# Minibinder mutations against Francisella alpha,alpha-trehalase

The target is alpha,alpha-trehalase from Francisella.

Target sequence: MVHRIFTTKKSYQVSRISKKRKQLIQDKFWNNQKEFFYDLNHVKNELTDITSLAGIAPLFLNIATDQQALKVAKIIEKDFLTEYGLITTLTNTTQQWDSPNGWALLHFEAVIGLNNYGFDKLAKTIATRFINTVNAKFKQTGKIREKYDVIIPEQKAGGGEYIVQDGFGWTNGVVKSFIKMYNL

Starting binder sequence: MPSERVRELAKEIIDEIDELYKNRKSGYSFFSMFEKVMQYAVFAGSGEIEEFKEIALDAILEMLEKLN

Structure prediction before any mutation:
Amino acid sequence: MVHRIFTTKKSYQVSRISKKRKQLIQDKFWNNQKEFFYDLNHVKNELTDITSLAGIAPLFLNIATDQQALKVAKIIEKDFLTEYGLITTLTNTTQQWDSPNGWALLHFEAVIGLNNYGFDKLAKTIATRFINTVNAKFKQTGKIREKYDVIIPEQKAGGGEYIVQDGFGWTNGVVKSFIKMYNL
Amino acid sequence: MPSERVRELAKEIIDEIDELYKNRKSGYSFFSMFEKVMQYAVFAGSGEIEEFKEIALDAILEMLEKLN
């Protein structure tokens, strides 16, 4: 199920007013000088100036133009990719996510987003390095599953076994998806 | 059906997050909201990632259209 979804090219389509609505994201979130997508502050109606992995969302959603996707992919490979996977920001500022599941989510979105636009080799490199990093952390701590299963306490209060029994934390789900996607 | 229930839950979460962000002076609104919805979708055990993408994208577009 997860593997099928992750390997389906162009599996999502924006229906009504899709052309005009796509252009809203293509225009409103794009910094032409920096050649990257930036978040929009809802209250201030201003683009942020923090370059972070959140800017791959338009690729994951399959709504970036091909030229935008190319420019984003180049920056991801040059500036975000390490031997351990992707860093989340290009500054020493606060992490965008407060949990390993947030970091795993960004890797999943980056891999899918890059595949959406044909950057398959880069996507495979990212996925492989992410898996290696998660496996090394699991061997070192032995606690990766328990720590990551407490992200949504309100859901847990309604069913304590819900989180542990599902095993669908972003970290575990992303690793499983990448293994199936690349036969690792 | 998980897909129908997941859609309703995701919309409730989006509405709650949108209300919180309306009252904040700072922060990353749109992509941050999208990421939180996606985290919830996977945690709820849904195998319907594409439906969550659609719901999150529609919410982002609705918020952008209200700004204009």

All structures and binding effects here are model predictions, and experiments could show otherwise.

## The start of helix 2

Trial 1 mutates binder phenylalanine 30 to tyrosine. The original ring, in helix 2, rests against target Phe29, Leu40 and His42, and its backbone hydrogen bonds to target Asp39. With this mutation, predicted affinity stays put. The binder shifts, and tyrosine keeps these contacts while adding a backbone hydrogen bond with target Leu40. The site seems to tolerate a hydroxyl on the ring, but the starting sequence remains the working design.

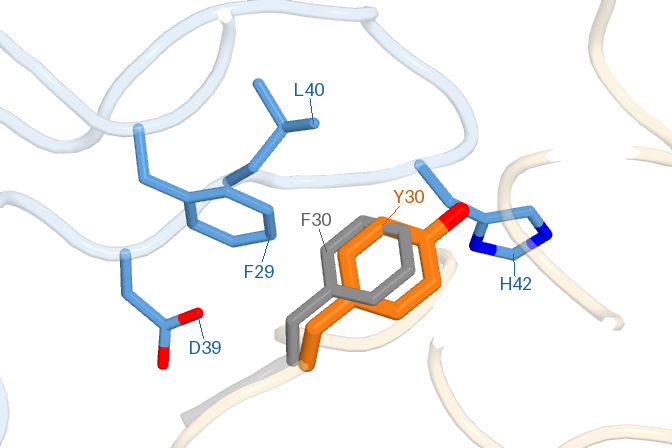
Phenylalanine 30 to tyrosine beside target Phe29, Asp39, Leu40 and His42, with the old side chain gray, the new one orange and target residues blue. These views use one predicted model apiece and draw its polar contacts as dashes; some don't hold up in repeat predictions, and the text doesn't count them.

Trial 2 changes the same phenylalanine 30 to arginine. Introducing this mutation is predicted to lower binding, and it is dropped. The binder can no longer be placed reliably. A flexible, charged chain is probably a poor substitute for a ring against target Phe29 and Leu40.

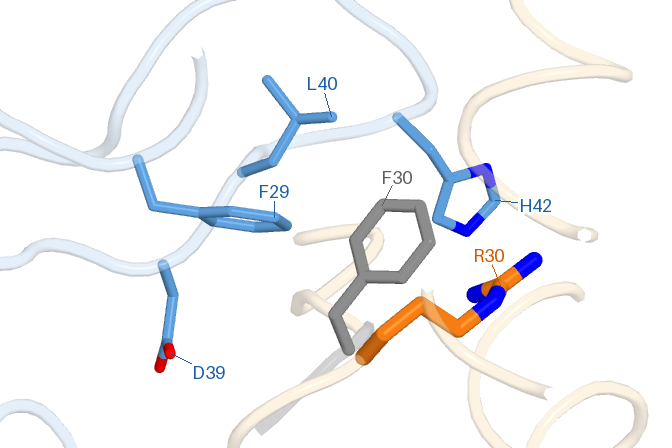
Phenylalanine 30 to arginine, with target Phe29, Asp39, Leu40 and His42.

## Along helix 3

Trial 3 combines lysine 53 to threonine, glutamate 54 to leucine and methionine 63 to asparagine. Binder Lys53 lies against target Phe60 and Leu61 and hydrogen bonds to the Phe60 backbone, Glu54 touches target Tyr12, and Met63 has no lasting contact. Carrying these mutations, the binder is predicted to bind like the working design, which is retained. In a shifted arrangement, Thr53 grazes target Tyr12 and Leu54 meets target Arg16. The lysine's hydrogen bond appears dispensable in this combination.

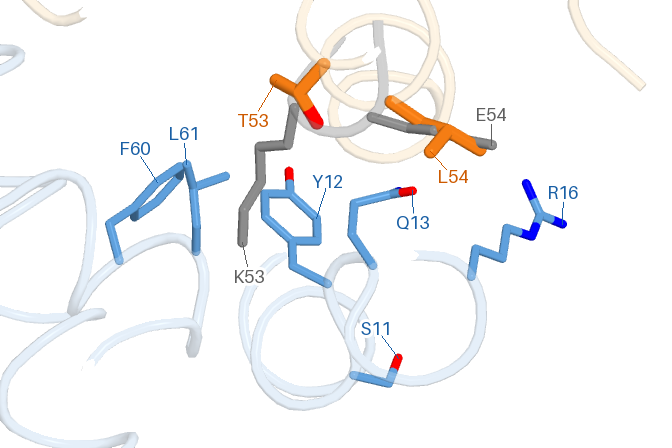
Lysine 53 to threonine and glutamate 54 to leucine, with target Tyr12, Arg16, Phe60 and Leu61.

Trial 4 makes glutamate 50 to aspartate, glutamate 54 to tyrosine and leucine 67 to phenylalanine. Binder Glu50 has no regular partner, Glu54 touches target Tyr12, and Leu67 touches target His42. This binder should bind less avidly than the working design, and is discarded. Its position is uncertain. The added rings might crowd the interface, or aspartate might weaken the helix.

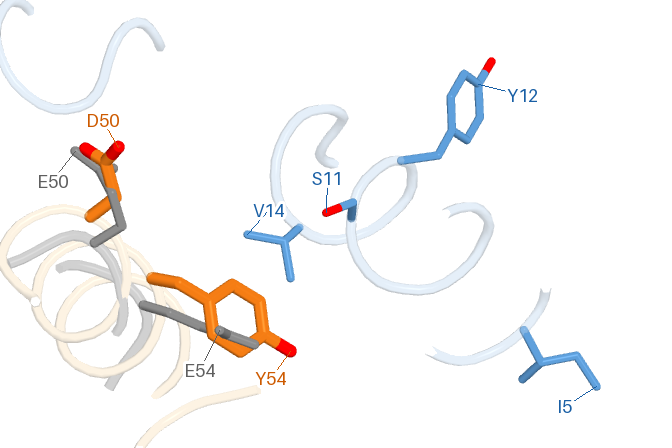
Glutamate 54 to tyrosine and glutamate 50 to aspartate, near target Ile5, Ser11, Tyr12 and Val14.

Trial 5 changes only glutamate 54 to alanine, at the contact with target Tyr12. For this binder, the mutation is predicted to be binding-neutral, and it is not adopted. Alanine makes no consistent contact, suggesting that the glutamate contributes little.

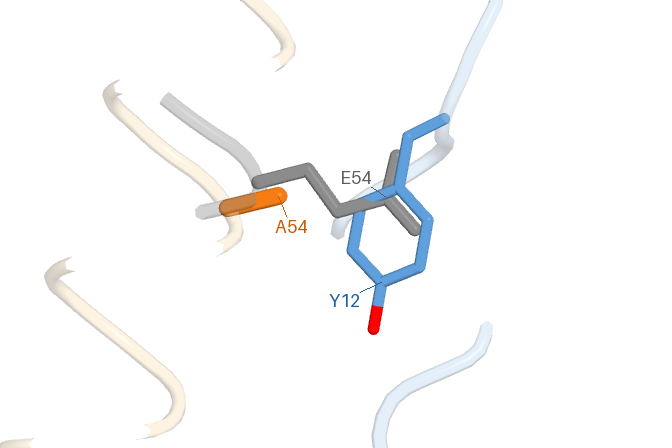
Glutamate 54 to alanine, with target Tyr12.

## The loops and the faces of helices 2 and 3

Trial 6 makes serine 26 to alanine, tyrosine 28 to glutamate and phenylalanine 31 to methionine. Binder Ser26, in helix 1, is off the interface, while loop residue Tyr28 meets target Thr48 and Ile50. Binder Phe31 nestles among target Phe29, Tyr38, Asp39, Ala54, Gly55, Ala57 and Pro58. With these mutations, affinity is expected to decrease, so none is kept. No dependable complex emerges. Losing both rings from largely nonpolar surroundings is a plausible cause.

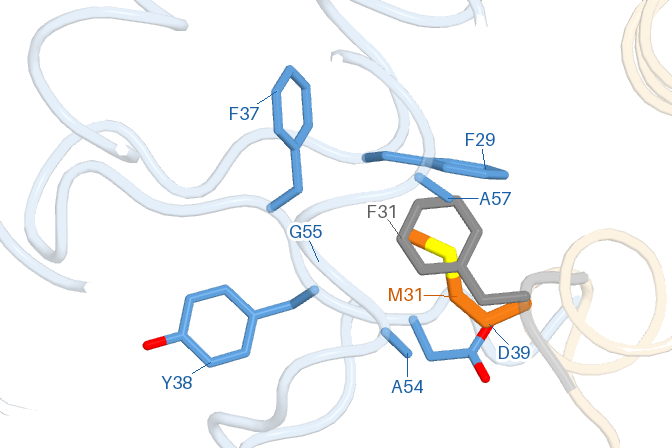
Phenylalanine 31 to methionine, with target Phe29, Tyr38, Asp39, Ala54 and Ala57.

Trial 7 combines glycine 47 to tyrosine, isoleucine 60 to glutamate and leucine 67 to histidine. Binder Gly47 is a loop residue without a target partner, Ile60 brushes target Ile25 and Phe29, and Leu67 meets target His42. Introducing the three is predicted to lower binding sharply, and they are dropped. The binding mode is unresolved. A charge beside nonpolar residues could be costly, as could losing a flexible glycine from the loop.

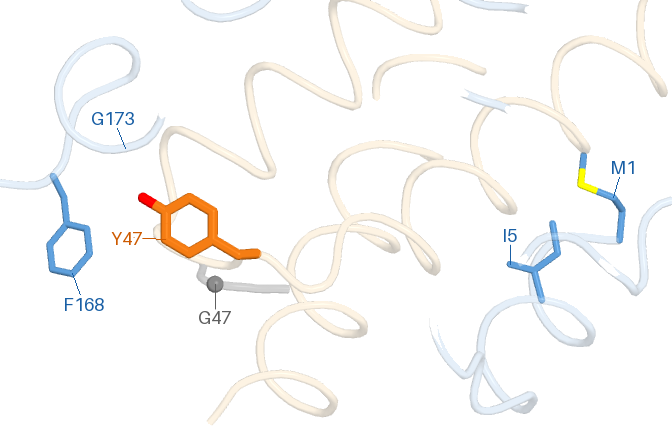
Glycine 47 to tyrosine, near target Met1, Ile5, Phe168 and Gly173.

Trial 8 makes glycine 27 to glutamine, methionine 38 to asparagine and valine 42 to proline. Binder Gly27 skims target Asn41. In helix 2, Met38 lies against target Phe60 and Leu105 with a backbone hydrogen bond to target Trp170, which Val42 also touches. Carrying these mutations, the binder is predicted to bind worse, and the working design stands. Its placement is unreliable. Proline may distort the helix, and polar asparagine may suit this hydrophobic patch poorly.

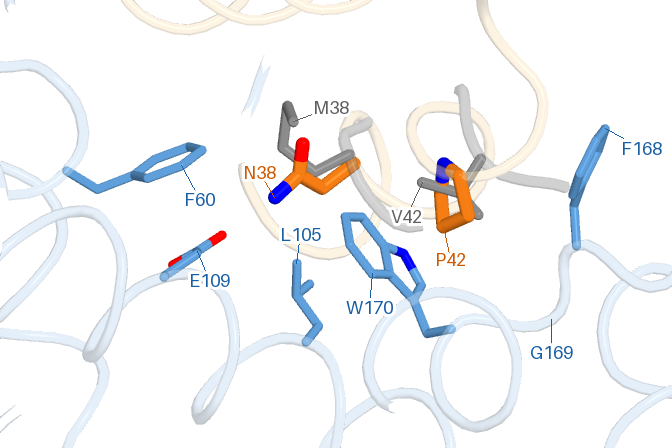
Valine 42 to proline and methionine 38 to asparagine, overlaid on the earlier design's pose, with target Phe60, Leu105 and Trp170.

Trial 9 makes tyrosine 40 to phenylalanine, glutamate 50 to aspartate and glutamate 65 to lysine. Of these binder residues, only Glu65 engages the target, through a salt bridge to Arg21. The binder with these mutations should bind less avidly than the working design, and is set aside. No clear arrangement is found. Lysine could repel target Arg21, although the aspartate, shared with trial 4, is also a suspect.

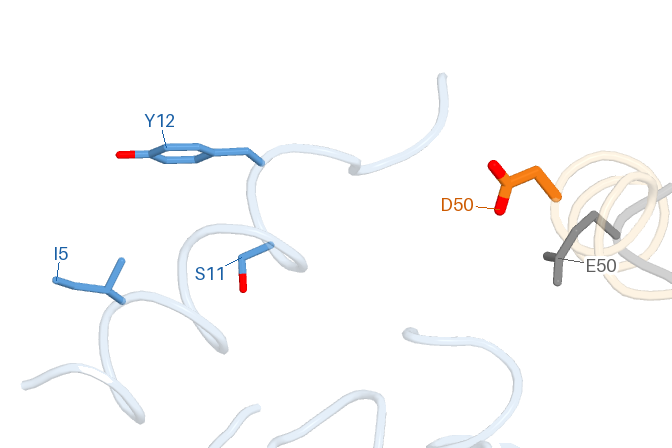
Glutamate 50 to aspartate, near target Ile5, Ser11 and Tyr12.

Trial 10 combines glutamate 35 to histidine, leucine 61 to valine and asparagine 68 to leucine. Binder Glu35 sits near the like charge of target Glu109, Leu61 contacts target Arg21 and Ile25, and Asn68 hydrogen bonds to target Lys28. The set is predicted to be binding-neutral and is not carried forward. The binder moves, with His35 hydrogen bonding to target Glu109 and touching target Leu105 and Leu106. Val61 keeps the same partners, while Leu68 only leans on target Lys28. Relieved repulsion may offset the lost hydrogen bond, or each effect may be small.

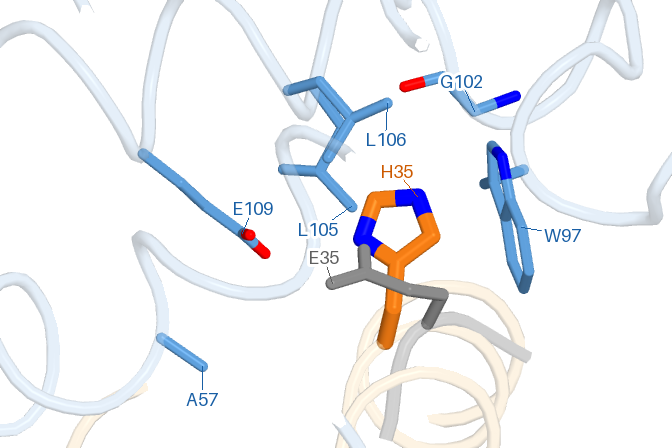
Glutamate 35 to histidine, with target Leu105, Leu106 and Glu109.

Trial 11 makes glycine 27 to arginine, phenylalanine 30 to methionine and leucine 64 to phenylalanine. Binder Gly27 skims target Asn41, Phe30 meets target Phe29, Leu40 and His42, and Leu64 meets target Leu24 and Phe29. With these mutations, predicted affinity falls steeply, and all are dropped. The modelled complex is too uncertain to read. Removing one ring beside target Phe29 and adding another may spoil the fit, though the loop change could also matter.

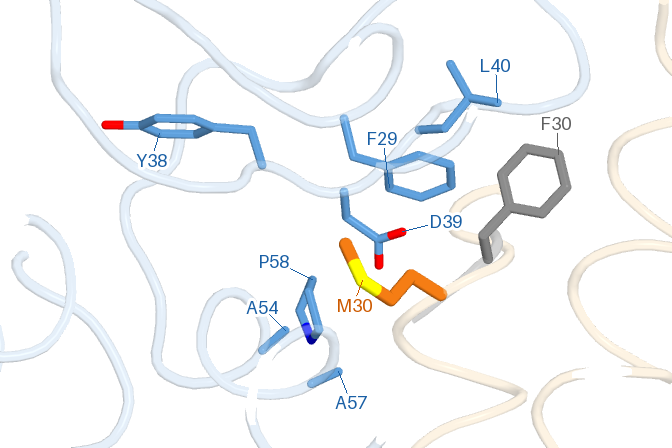
Phenylalanine 30 to methionine, with target Phe29, Tyr38, Asp39 and Leu40.

## Helix 2 and its neighbours around target Asp39 and Phe60

Trial 12 changes phenylalanine 31 to tryptophan, in the pocket lined by target Phe29, Tyr38, Asp39, Ala54, Gly55, Ala57 and Pro58. Introducing this mutation is predicted to raise binding, and the variant becomes the working design. The binder repositions, and tryptophan reaches target Ile25 and Leu61 while leaving Tyr38, Ala54 and Gly55. Its backbone still hydrogen bonds to target Asp39. The larger ring probably covers more hydrophobic surface.

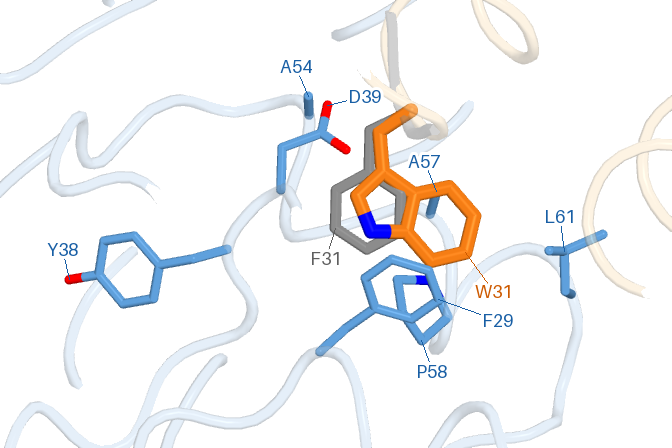
Phenylalanine 31 to tryptophan, with target Phe29, Asp39, Ala57, Pro58 and Leu61.

Trial 13 combines serine 32 to alanine, methionine 38 to alanine and aspartate 58 to glutamate. Binder Ser32 has a backbone hydrogen bond to target Asp39, Met38 contacts target Phe60, Leu105 and Trp170, and Asp58 pairs with target Arg21. Carrying these mutations, the binder is predicted to bind far better, and all three enter the working design.

The binder settles differently. Ala32 leaves the interface, Ala38 touches target Glu109, and Glu58 forms salt bridges with target Lys10 and Arg21. Binder Trp31 trades target Ile25, Ala57 and Pro58 for Phe37 and Tyr38. A small residue 38 may let helix 2 sit closer, and glutamate reaches farther than aspartate, but their contributions cannot be separated.

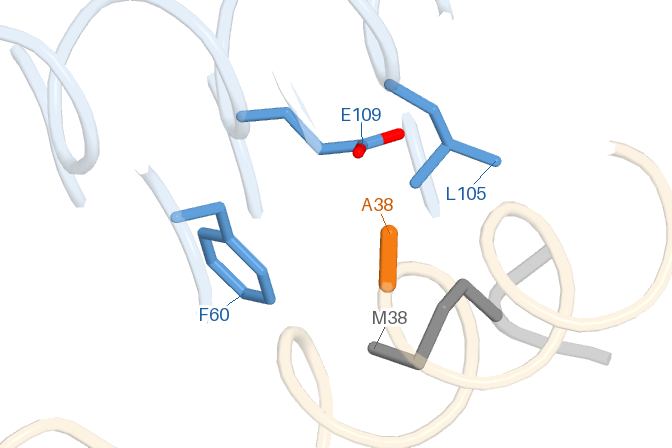
Methionine 38 to alanine, with target Phe60, Leu105 and Glu109.

Trial 14 makes isoleucine 14 to leucine, glutamate 54 to aspartate and glutamate 62 to glycine. Binder Ile14, in helix 1, now touches target Val2, Glu54 brushes target Val14, and Glu62 forms a salt bridge with target Lys10. This binder should bind far less avidly than the working design, and is discarded. Leu14 loses contact, Asp54 grazes target Ser15, and Gly62 grazes target Arg21. Binder Ala41 also parts from target Phe60. The lost salt bridge may matter, and glycine and aspartate may both loosen helix 3.

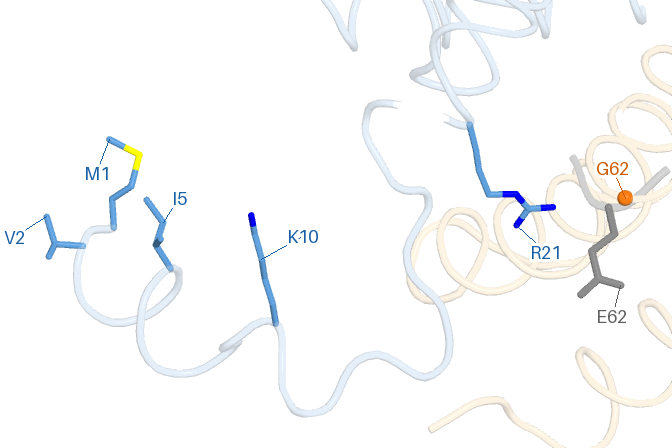
Glutamate 62 to glycine, with target Val2, Lys10 and Arg21.

Trial 15 makes proline 2 to leucine, tryptophan 31 to phenylalanine and serine 46 to proline. Binder Pro2 is off the interface, and loop residue Ser46 hydrogen bonds to target Lys180. Binder Trp31 contacts target Phe29, Phe37, Tyr38, Asp39, Ala54 and Gly55. Together, the mutations are predicted to help binding, and they form the new working design.

Leu2 stays clear of the target and Pro46 only brushes target Lys180. The restored Phe31 keeps the tryptophan's partners except target Phe29 and Phe37, while binder Ala38 gains target Phe60. These contacts do not readily explain the gain. Proline may stiffen the loop, and tryptophan's earlier advantage may depend on how the binder sits.

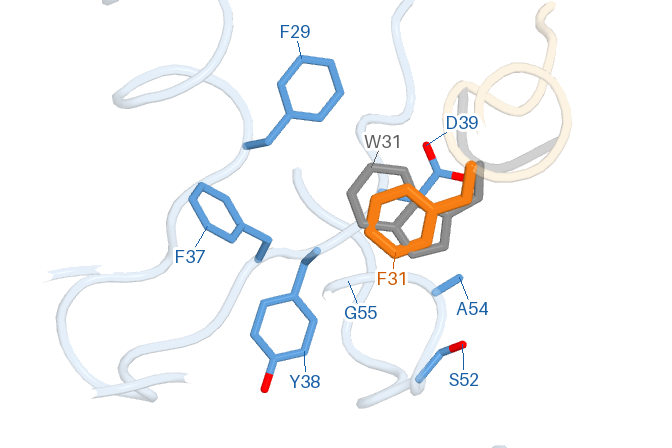
Tryptophan 31 to phenylalanine, with target Phe29, Phe37, Tyr38, Asp39, Ala54 and Gly55.

## The patches around target Leu105 and Arg21

Trial 16 combines isoleucine 14 to threonine, glutamate 35 to glutamine and glutamine 39 to glutamate. Binder Ile14 no longer contacts the target, Glu35 touches target Leu105, and Gln39 touches target Leu105 and Trp170. With these mutations, affinity is expected to decrease, and the working design stands. Gln35 adds a hydrogen bond to the backbone of target Gly102, but Glu39 loses target Trp170 and binder Ala38 loses target Leu105. Looser packing there may be responsible, or threonine may weaken the binder's own fold.

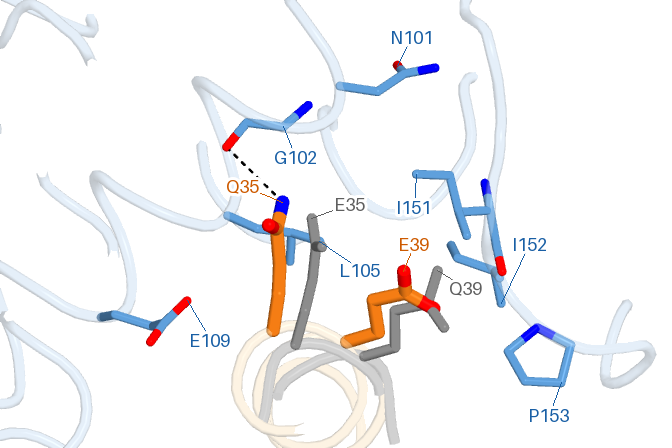
Glutamate 35 to glutamine and glutamine 39 to glutamate, with target Gly102, Leu105 and Glu109.

Trial 17 makes isoleucine 14 to threonine, tyrosine 28 to phenylalanine and leucine 61 to alanine. Binder Ile14 has no target partner, Tyr28 skims target Leu40, and Leu61 lies among target Ile17, Arg21, Leu24 and Ile25. Introducing the three is predicted to lower binding, and they are dropped. Phe28 meets target His42, while Ala61 retains only target Arg21 and Ile25. Binder Ile49 also loses target Phe108. Alanine probably underfills its site, though Thr14 is again a possible cause.

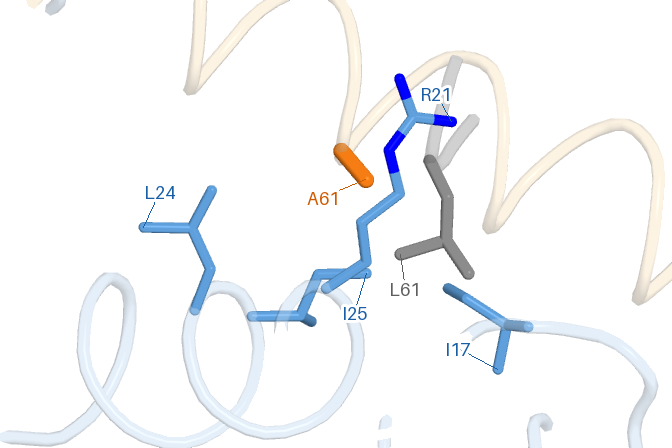
Leucine 61 to alanine, with target Ile17, Arg21, Leu24 and Ile25.

Trial 18 changes only glutamine 39 to glutamate, beside target Leu105 and Trp170. Carrying it, the binder is predicted to bind like the working design, which is retained. The similarly shaped glutamate keeps both contacts, so the loss in trial 16 likely involves the mutations at 14 or 35.

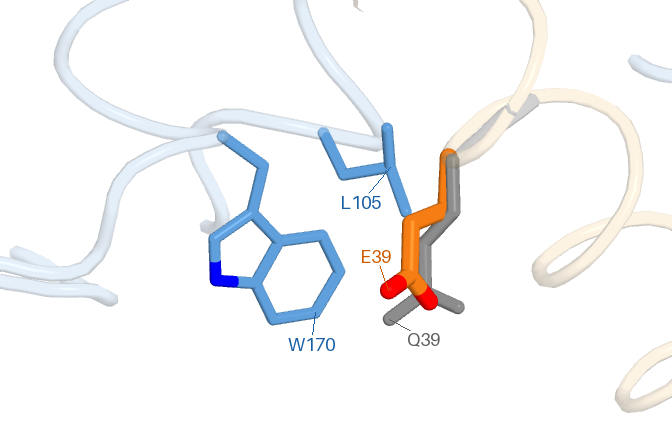
Glutamine 39 to glutamate, with target Leu105 and Trp170.

## What the target wants from a binder

The best design comes from trial 15 and is predicted, with a confidently modelled interface, to bind far better than the start. It carries proline 2 to leucine, serine 32 to alanine, methionine 38 to alanine, serine 46 to proline and aspartate 58 to glutamate.

Final binder sequence: MLSERVRELAKEIIDEIDELYKNRKSGYSFFAMFEKVAQYAVFAGPGEIEEFKEIALEAILEMLEKLN

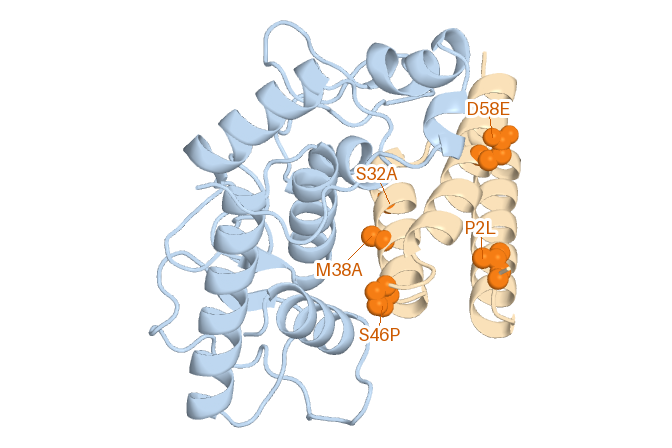
The final complex, with the target pale blue, the binder pale orange and side chains that differ from the start as orange spheres.

The predictions favor aromatic rings at binder positions 30 and 31, near target Phe29 and Tyr38, with backbone hydrogen bonds to target Asp39. Farther along helix 2, they favor nonpolar contacts: Phe34 against target Ala57 and Leu61, small Ala38 and Ala41 against target Phe60, Val42 against target Phe108, and Phe43 against target Trp170.

On helix 3, the favored design sets leucines 57, 61 and 64 along target Ile17, Leu24, Ile25 and Phe29, with glutamates 58 and 65 pairing with target Arg21. Binder position 54 tolerates alanine, and 39 accepts glutamine or glutamate.

The predictions disfavor arginine at binder position 30. Less certainly, since these changes appear only in combinations, they argue against losing the ring at 31, placing proline or glycine within the contacting helices, introducing an acid at 60 or a base at 65, shortening Glu50, trimming Leu61 to alanine, or replacing Ile14.